# Shaping a minibinder against an archaeal DUF5611 protein

A proline near the start of a helix marks this binding site, with threonines to one side and a group of arginines and lysines farther off. The target is a DUF5611 domain-containing protein from Archaea, possibly just one domain of it.

Target sequence: MVRDYPVKKGIKMDNDYIKSILQEFAGGIKEEGGHIISNFPGLKRIELWTDGKKLFAITETDTSYEKPQETIKNYNALIEKLTGYTAKERKKLLSK

Starting minibinder, 64 residues: MKEYIKELLEFLIEEYADSAEKRRYFERILRDIDSVDPEDIYDFLQDSFSDLVEEFEKKQKEKQ

Modelled complex:
């Protein structure tokens, strides 16, 4: 399922930006068909892209991973750094 | 929110986890639920298991 995330004003969202942030969390970054794919601890797959306004993500969780709490924290930190919004802020935006 | 997330995790364990691996995964999250903010857990589950979260929430509304 494709997830979309709002991006805070002032952030220039493009694939170079996504790669620059993603490399702090993951390795093996490559680009296929305009989408950025990498290794991510606790995910079998992470695929990120943008239309210049929103961030889009597809993830596949690795249920064999021993530390799901770390995956949750790291993934949310990645999204927060990319978009400028925390999960709490996104929830407030969507519930209005 | 924490109680809602506990119920959601229990639903995932009971209705989705068709292997010992999947059960252990969700049980670890539930066991250490205080180690991560409930909103972060919910957001991650919505991203990774969106169809199941929707099913859970539909069932919760039907109980009300």

All structures and binding changes described here come from computer prediction, not from laboratory measurement. Mutations are always in the binder, and each mutant is made from and compared with the parent, the best design so far.

## The patch around target P68

What does Y25V do, given that this helix 2 tyrosine lies against target T61, T63 and P68?

Predicted binding is much weaker, and the mutant cannot be placed reliably on the target. Valine is probably too short to cover the surface that the ring spans between the threonines and the proline.

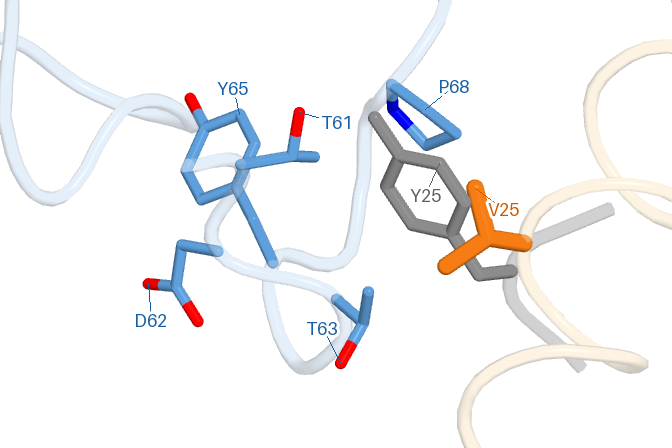
Y25V near target T61, T63 and P68, with the old side chain gray, the new one orange and target residues blue. The close-ups each come from a single predicted structure, whose polar contacts are dashed; a bond that most other predictions lack is treated as absent in the text.

How does I29K fare, replacing an isoleucine that rests on target P68 and I72?

The modelled interface deteriorates. The binder sits differently, and its K29 finds no lasting partner. A charged side chain is likely a poor match for this nonpolar patch, where it would shed water without compensation.

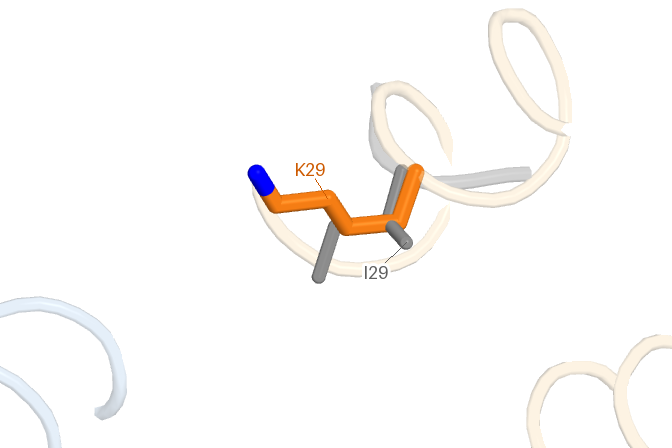
I29K, with the old binder laid onto the new pose and no target residue close enough to draw.

## The polar surfaces facing helices 2 and 3

Binder D43, in helix 3, forms salt bridges with target R3 and R90, makes a backbone hydrogen bond with R3 and touches A87. What follows from D43S?

Predicted binding is stronger, and this mutant becomes the parent. S43 hydrogen-bonds to target R90. Binder D47 gains a salt bridge to R3 and packing against Y5, but loses hydrogen bonds to T59 and Y75, while binder F44 leaves target L43. A small, neutral residue may ease the crowding of acids and free R3 for D47.

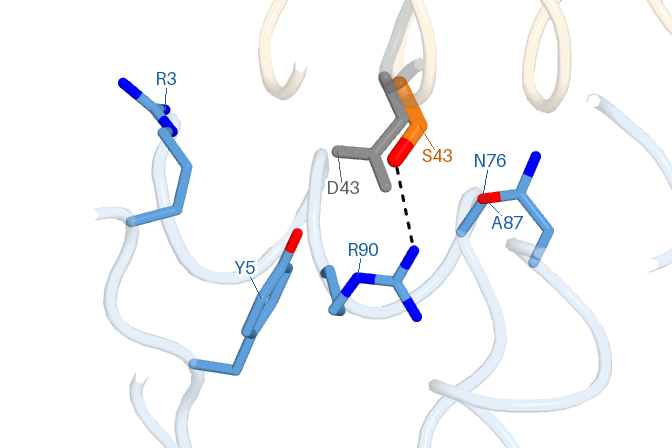
D43S beside target R3, Y5, A87 and R90.

What happens when Y25Q puts an amide in place of the ring lying on target T61, T63 and P68?

The mutation is predicted to be deleterious. Q25 hydrogen-bonds to T61 and touches T63, but no longer reaches P68. The new bond apparently cannot replace an aromatic face against proline.

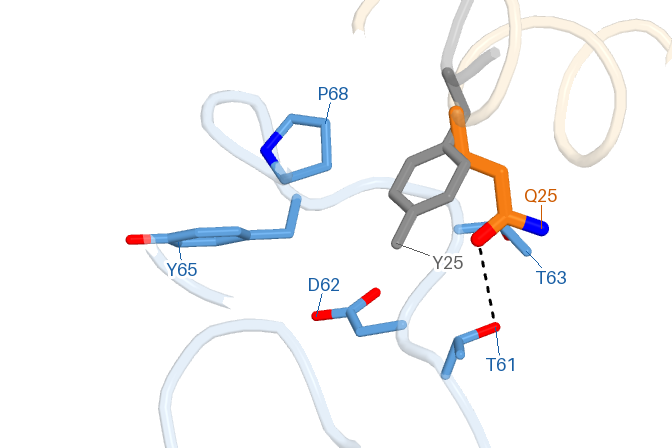
Y25Q beside target T61, T63 and P68.

Binder D40 leans on target N76 and shares a backbone hydrogen bond with it. Does removing its charge with D40N matter?

The change is predicted to be neutral and is not kept. N40 makes the same contacts, suggesting that they do not depend on charge.

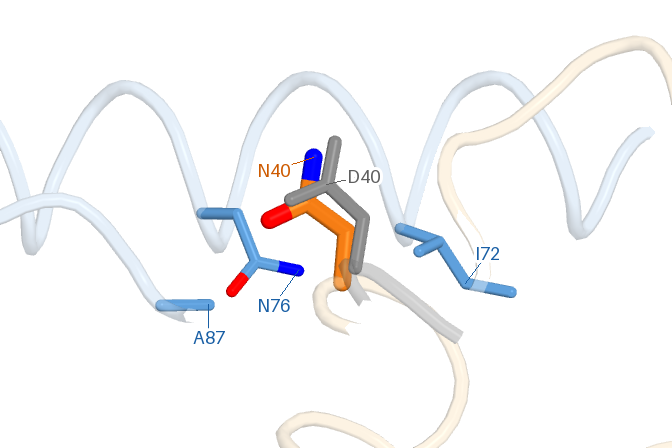
D40N near target I72, N76 and A87.

What about Y25T with D32L, replacing both the ring on target T61, T63 and P68 and an aspartate that touches and hydrogen-bonds to target Q69?

The pair is strongly disfavored by the calculation, which finds no dependable binding arrangement. Loss of the ring is a plausible cause, given the earlier Y25 mutants, but the two effects cannot be separated.

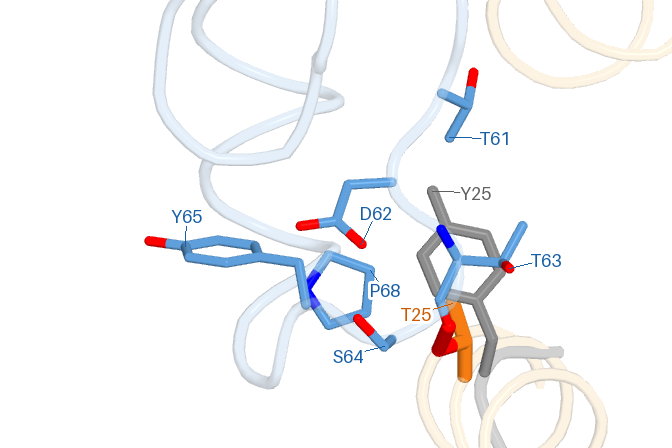
Y25T, from the double mutant, near target T61, T63 and P68.

## The rim near target Q69 and K88

How does D32T fare, exchanging the aspartate bonded to target Q69 for threonine?

Predicted binding is about the same, so the parent stays. T32 touches Q69 without the hydrogen bond, and binder R28 trades its bond with Q69 for bonds to the backbone of target T63 and Y65. The aspartate's hydrogen bond seems dispensable.

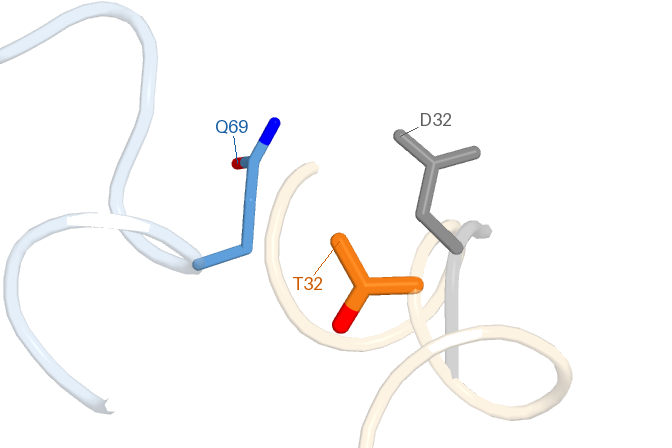
D32T next to target Q69.

Binder D37 sits in a loop and has no consistent target partner. What does D37S do?

The modelled interface is about as good as before, and the mutation is left behind. S37 has no regular partner either. Contacts shift elsewhere, with binder V36 reaching target I72 and binder D47 losing its salt bridge to R3, to no evident net effect.

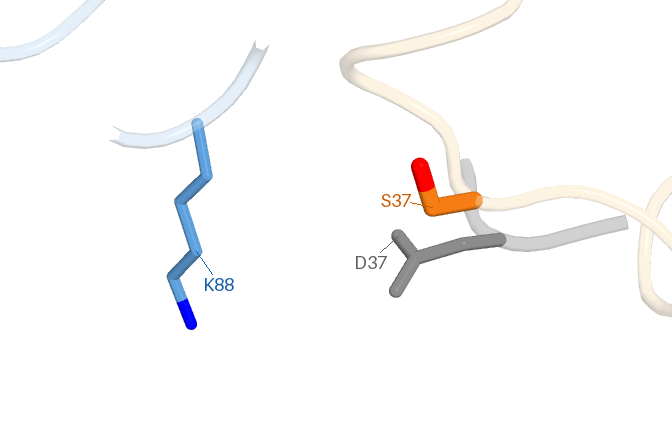
D37S with target K88.

What comes of combining D32K and D51E, where the first aspartate bonds to target Q69 and the second, in helix 4, only grazes target M1?

The combination is predicted to be beneficial, and both mutations pass into the parent. K32 lies against Q69, E51 has no persistent contact, and binder D47 gains a backbone hydrogen bond with target R3. These small shifts do not clearly explain the gain, and neither mutation can be credited alone.

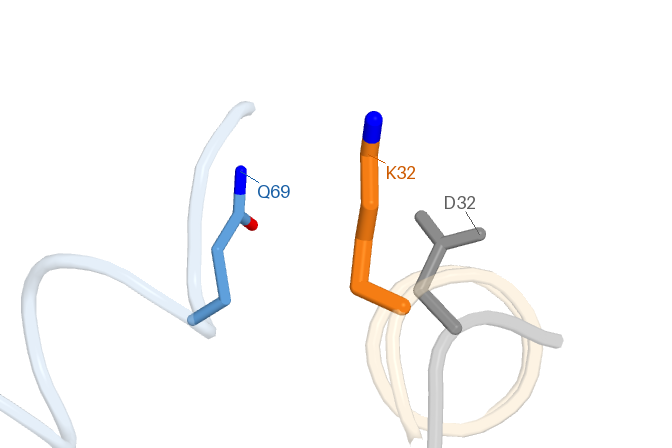
D32K, from the double mutant, next to target Q69.

## The basic region around target R3

Binder E39 touches target K88 and forms a salt bridge with K91, while binder D47 nestles against and hydrogen-bonds with target R3 and Y5. How do E39D and D47Q fare together?

The modelled interface deteriorates sharply, leaving no trustworthy placement of the binder. One acid is shortened and the other neutralized beside basic target residues, and either change could be responsible.

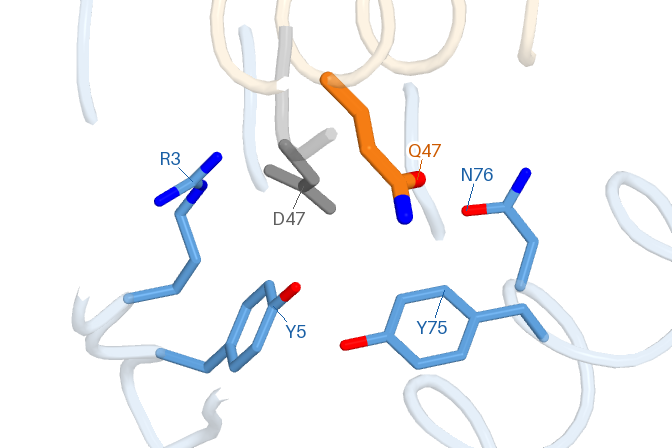
D47Q near target R3, Y5 and Y75, with the double mutant laid onto the parent's pose.

And D47Q alone, changing just the aspartate that meets target R3 and Y5?

Predicted binding is again much weaker, with no reliable pose, so this mutation suffices without E39D. A short, negative side chain probably suits the space between the arginine and the tyrosine better than a longer, neutral amide.

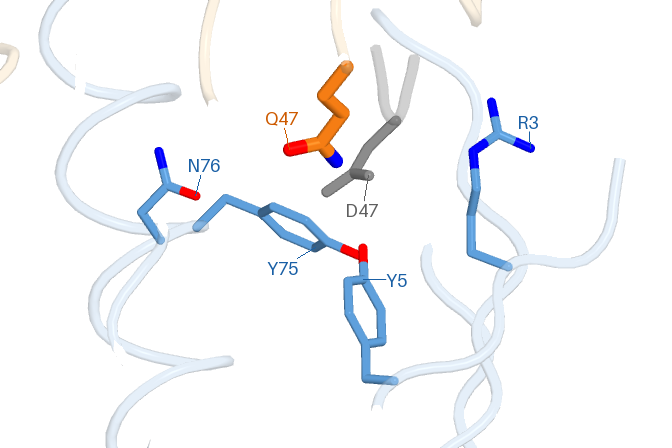
D47Q near target R3, Y5 and Y75, with the single mutant laid onto the parent's pose.

What does S43E do, replacing the serine that hydrogen-bonds to target R90?

It is disfavored by the calculation, and serine stays. E43 forms salt bridges with target R3 and R90 and touches A87, much as the original aspartate does, while binder D47 loses its backbone bond with R3 and its packing on Y5. Both acids trail serine here, perhaps because they compete with D47 for R3.

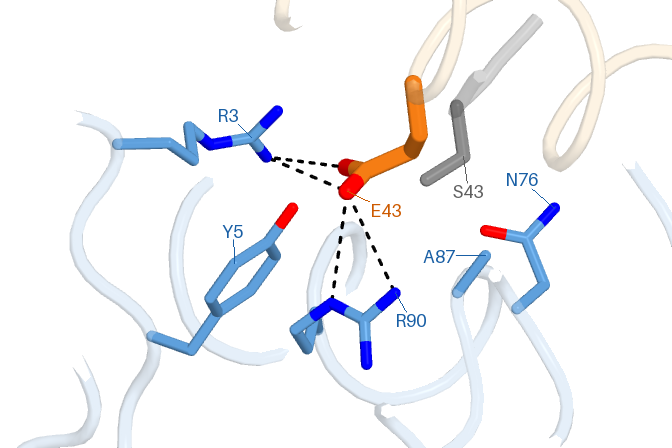
S43E beside target R3, Y5, A87 and R90.

## The flanks, from target T61 to K91

How does Y25R fare, putting arginine where tyrosine covers target T61, T63 and P68?

It is predicted to be highly deleterious, and the binder's position becomes uncertain. Arginine has length and a flat end, but its charge and flexibility probably make it a poor substitute for an aromatic ring.

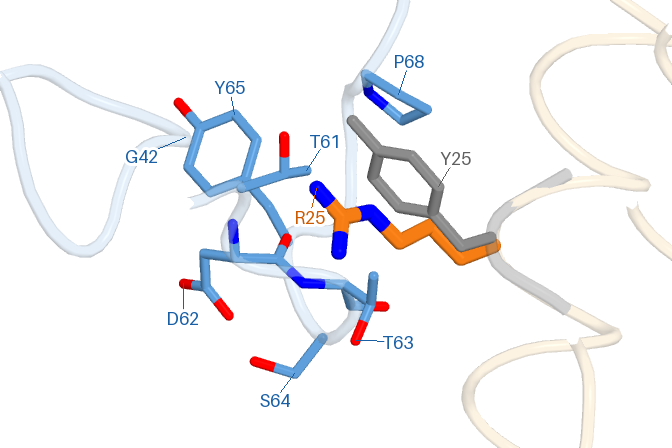
Y25R near target T61, T63 and P68, with the mutant laid onto the parent's pose.

Binder Y42, in helix 3, only brushes target K91. What is the effect of Y42R?

The modelled interface improves, and this mutant becomes the parent. R42 lies along K91, bringing like charges close. Binder E39 loses its salt bridge to K91 and gains contact with target A87. Packing between the long side chains may offset their repulsion, but the contacts do not readily explain the gain.

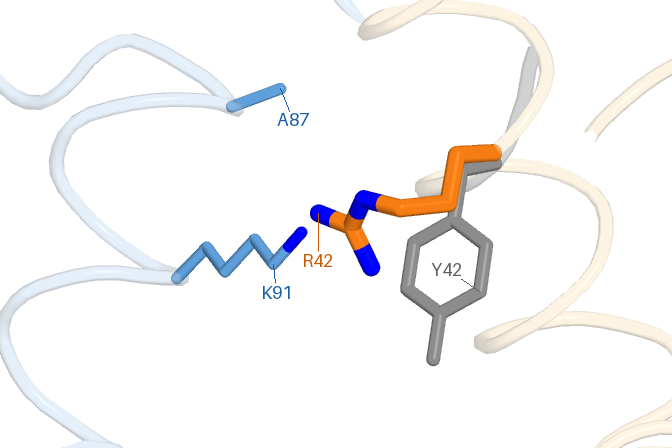
Y42R beside target A87 and K91.

What if R42Q replaces that arginine against target K91 with a neutral amide?

Predicted binding is far weaker, with no convincing pose, so arginine stays. Relieving the apparent repulsion brings no net benefit. Glutamine may offer less packing surface than arginine or tyrosine, though the size of the loss is unexplained.

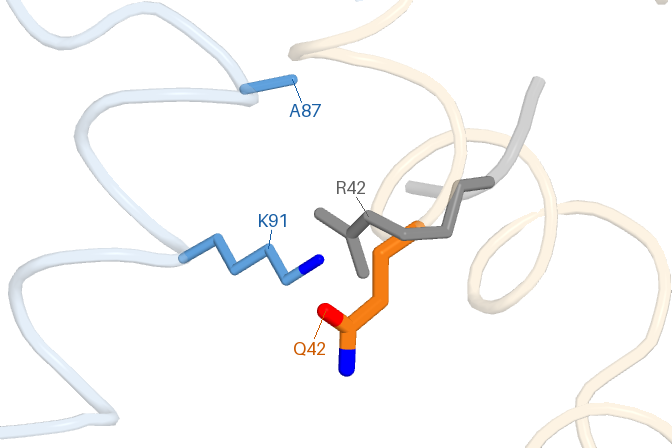
R42Q near target A87 and K91, with the mutant laid onto the parent's pose.

Binder F49 reaches from a loop onto target T61. How does F49I compare?

The calculation strongly disfavors it. I49 loses its hold on the target, and new salt bridges from binder D37 and E39 to target K88 and K91 do not compensate. The branched side chain probably lacks the ring's reach.

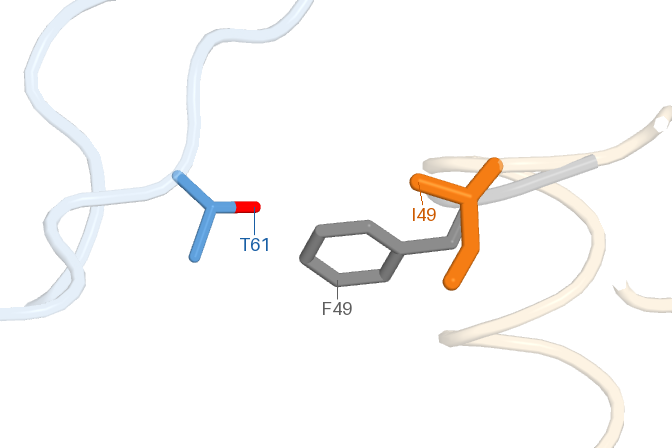
F49I next to target T61.

What does D40H do, placing a ring where aspartate touches target N76 and shares a backbone hydrogen bond with it?

Predicted binding is essentially unchanged, and aspartate is retained. Histidine keeps the same contacts, as asparagine does, consistent with an interaction that depends little on the side chain.

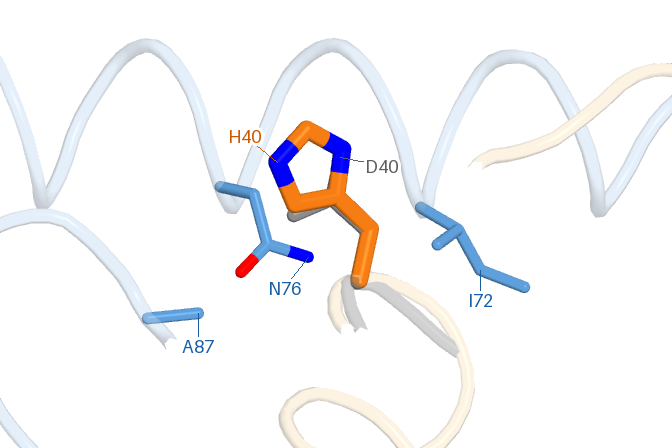
D40H near target I72, N76 and A87.

## The whole interface

The best design is the Y42R mutant, which also carries D32K, D43S and D51E. Its predicted binding is much stronger than that of the starting design, and its interface is modelled with confidence.

Final sequence: MKEYIKELLEFLIEEYADSAEKRRYFERILRKIDSVDPEDIRSFLQDSFSELVEEFEKKQKEKQ

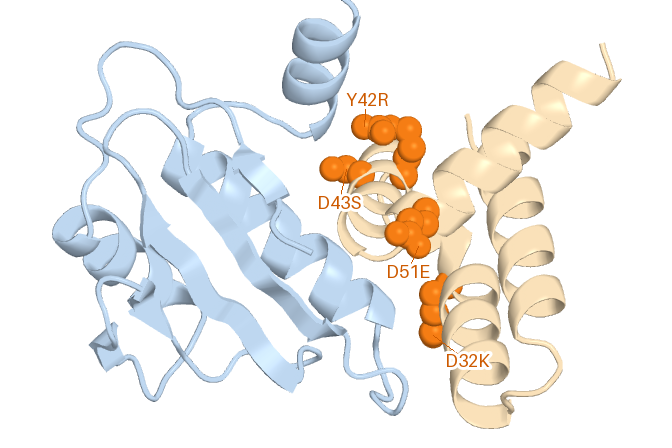
The final complex, with the target pale blue, the binder pale orange and side chains that differ from the start as orange spheres.

What does this target want from a binder?

The predictions favor aromatic rings at binder positions 25 and 49, covering target T61, T63 and P68 between them, and a nonpolar residue at 29 against P68 and I72. Binder F44 also lies on target T71, I72 and Y75, though its contribution is untested. On helix 3, they favor aspartate at 47 for target R3 and Y5, a small polar serine at 43 for R90, and arginine at 42 beside K91. Binder positions 32, 37 and 40 appear more tolerant.

The calculations argue against removing the rings at 25 and 49, placing lysine at 29, or using glutamine at 42 or 47. They also disfavor an acid at 43, despite the salt bridges it forms.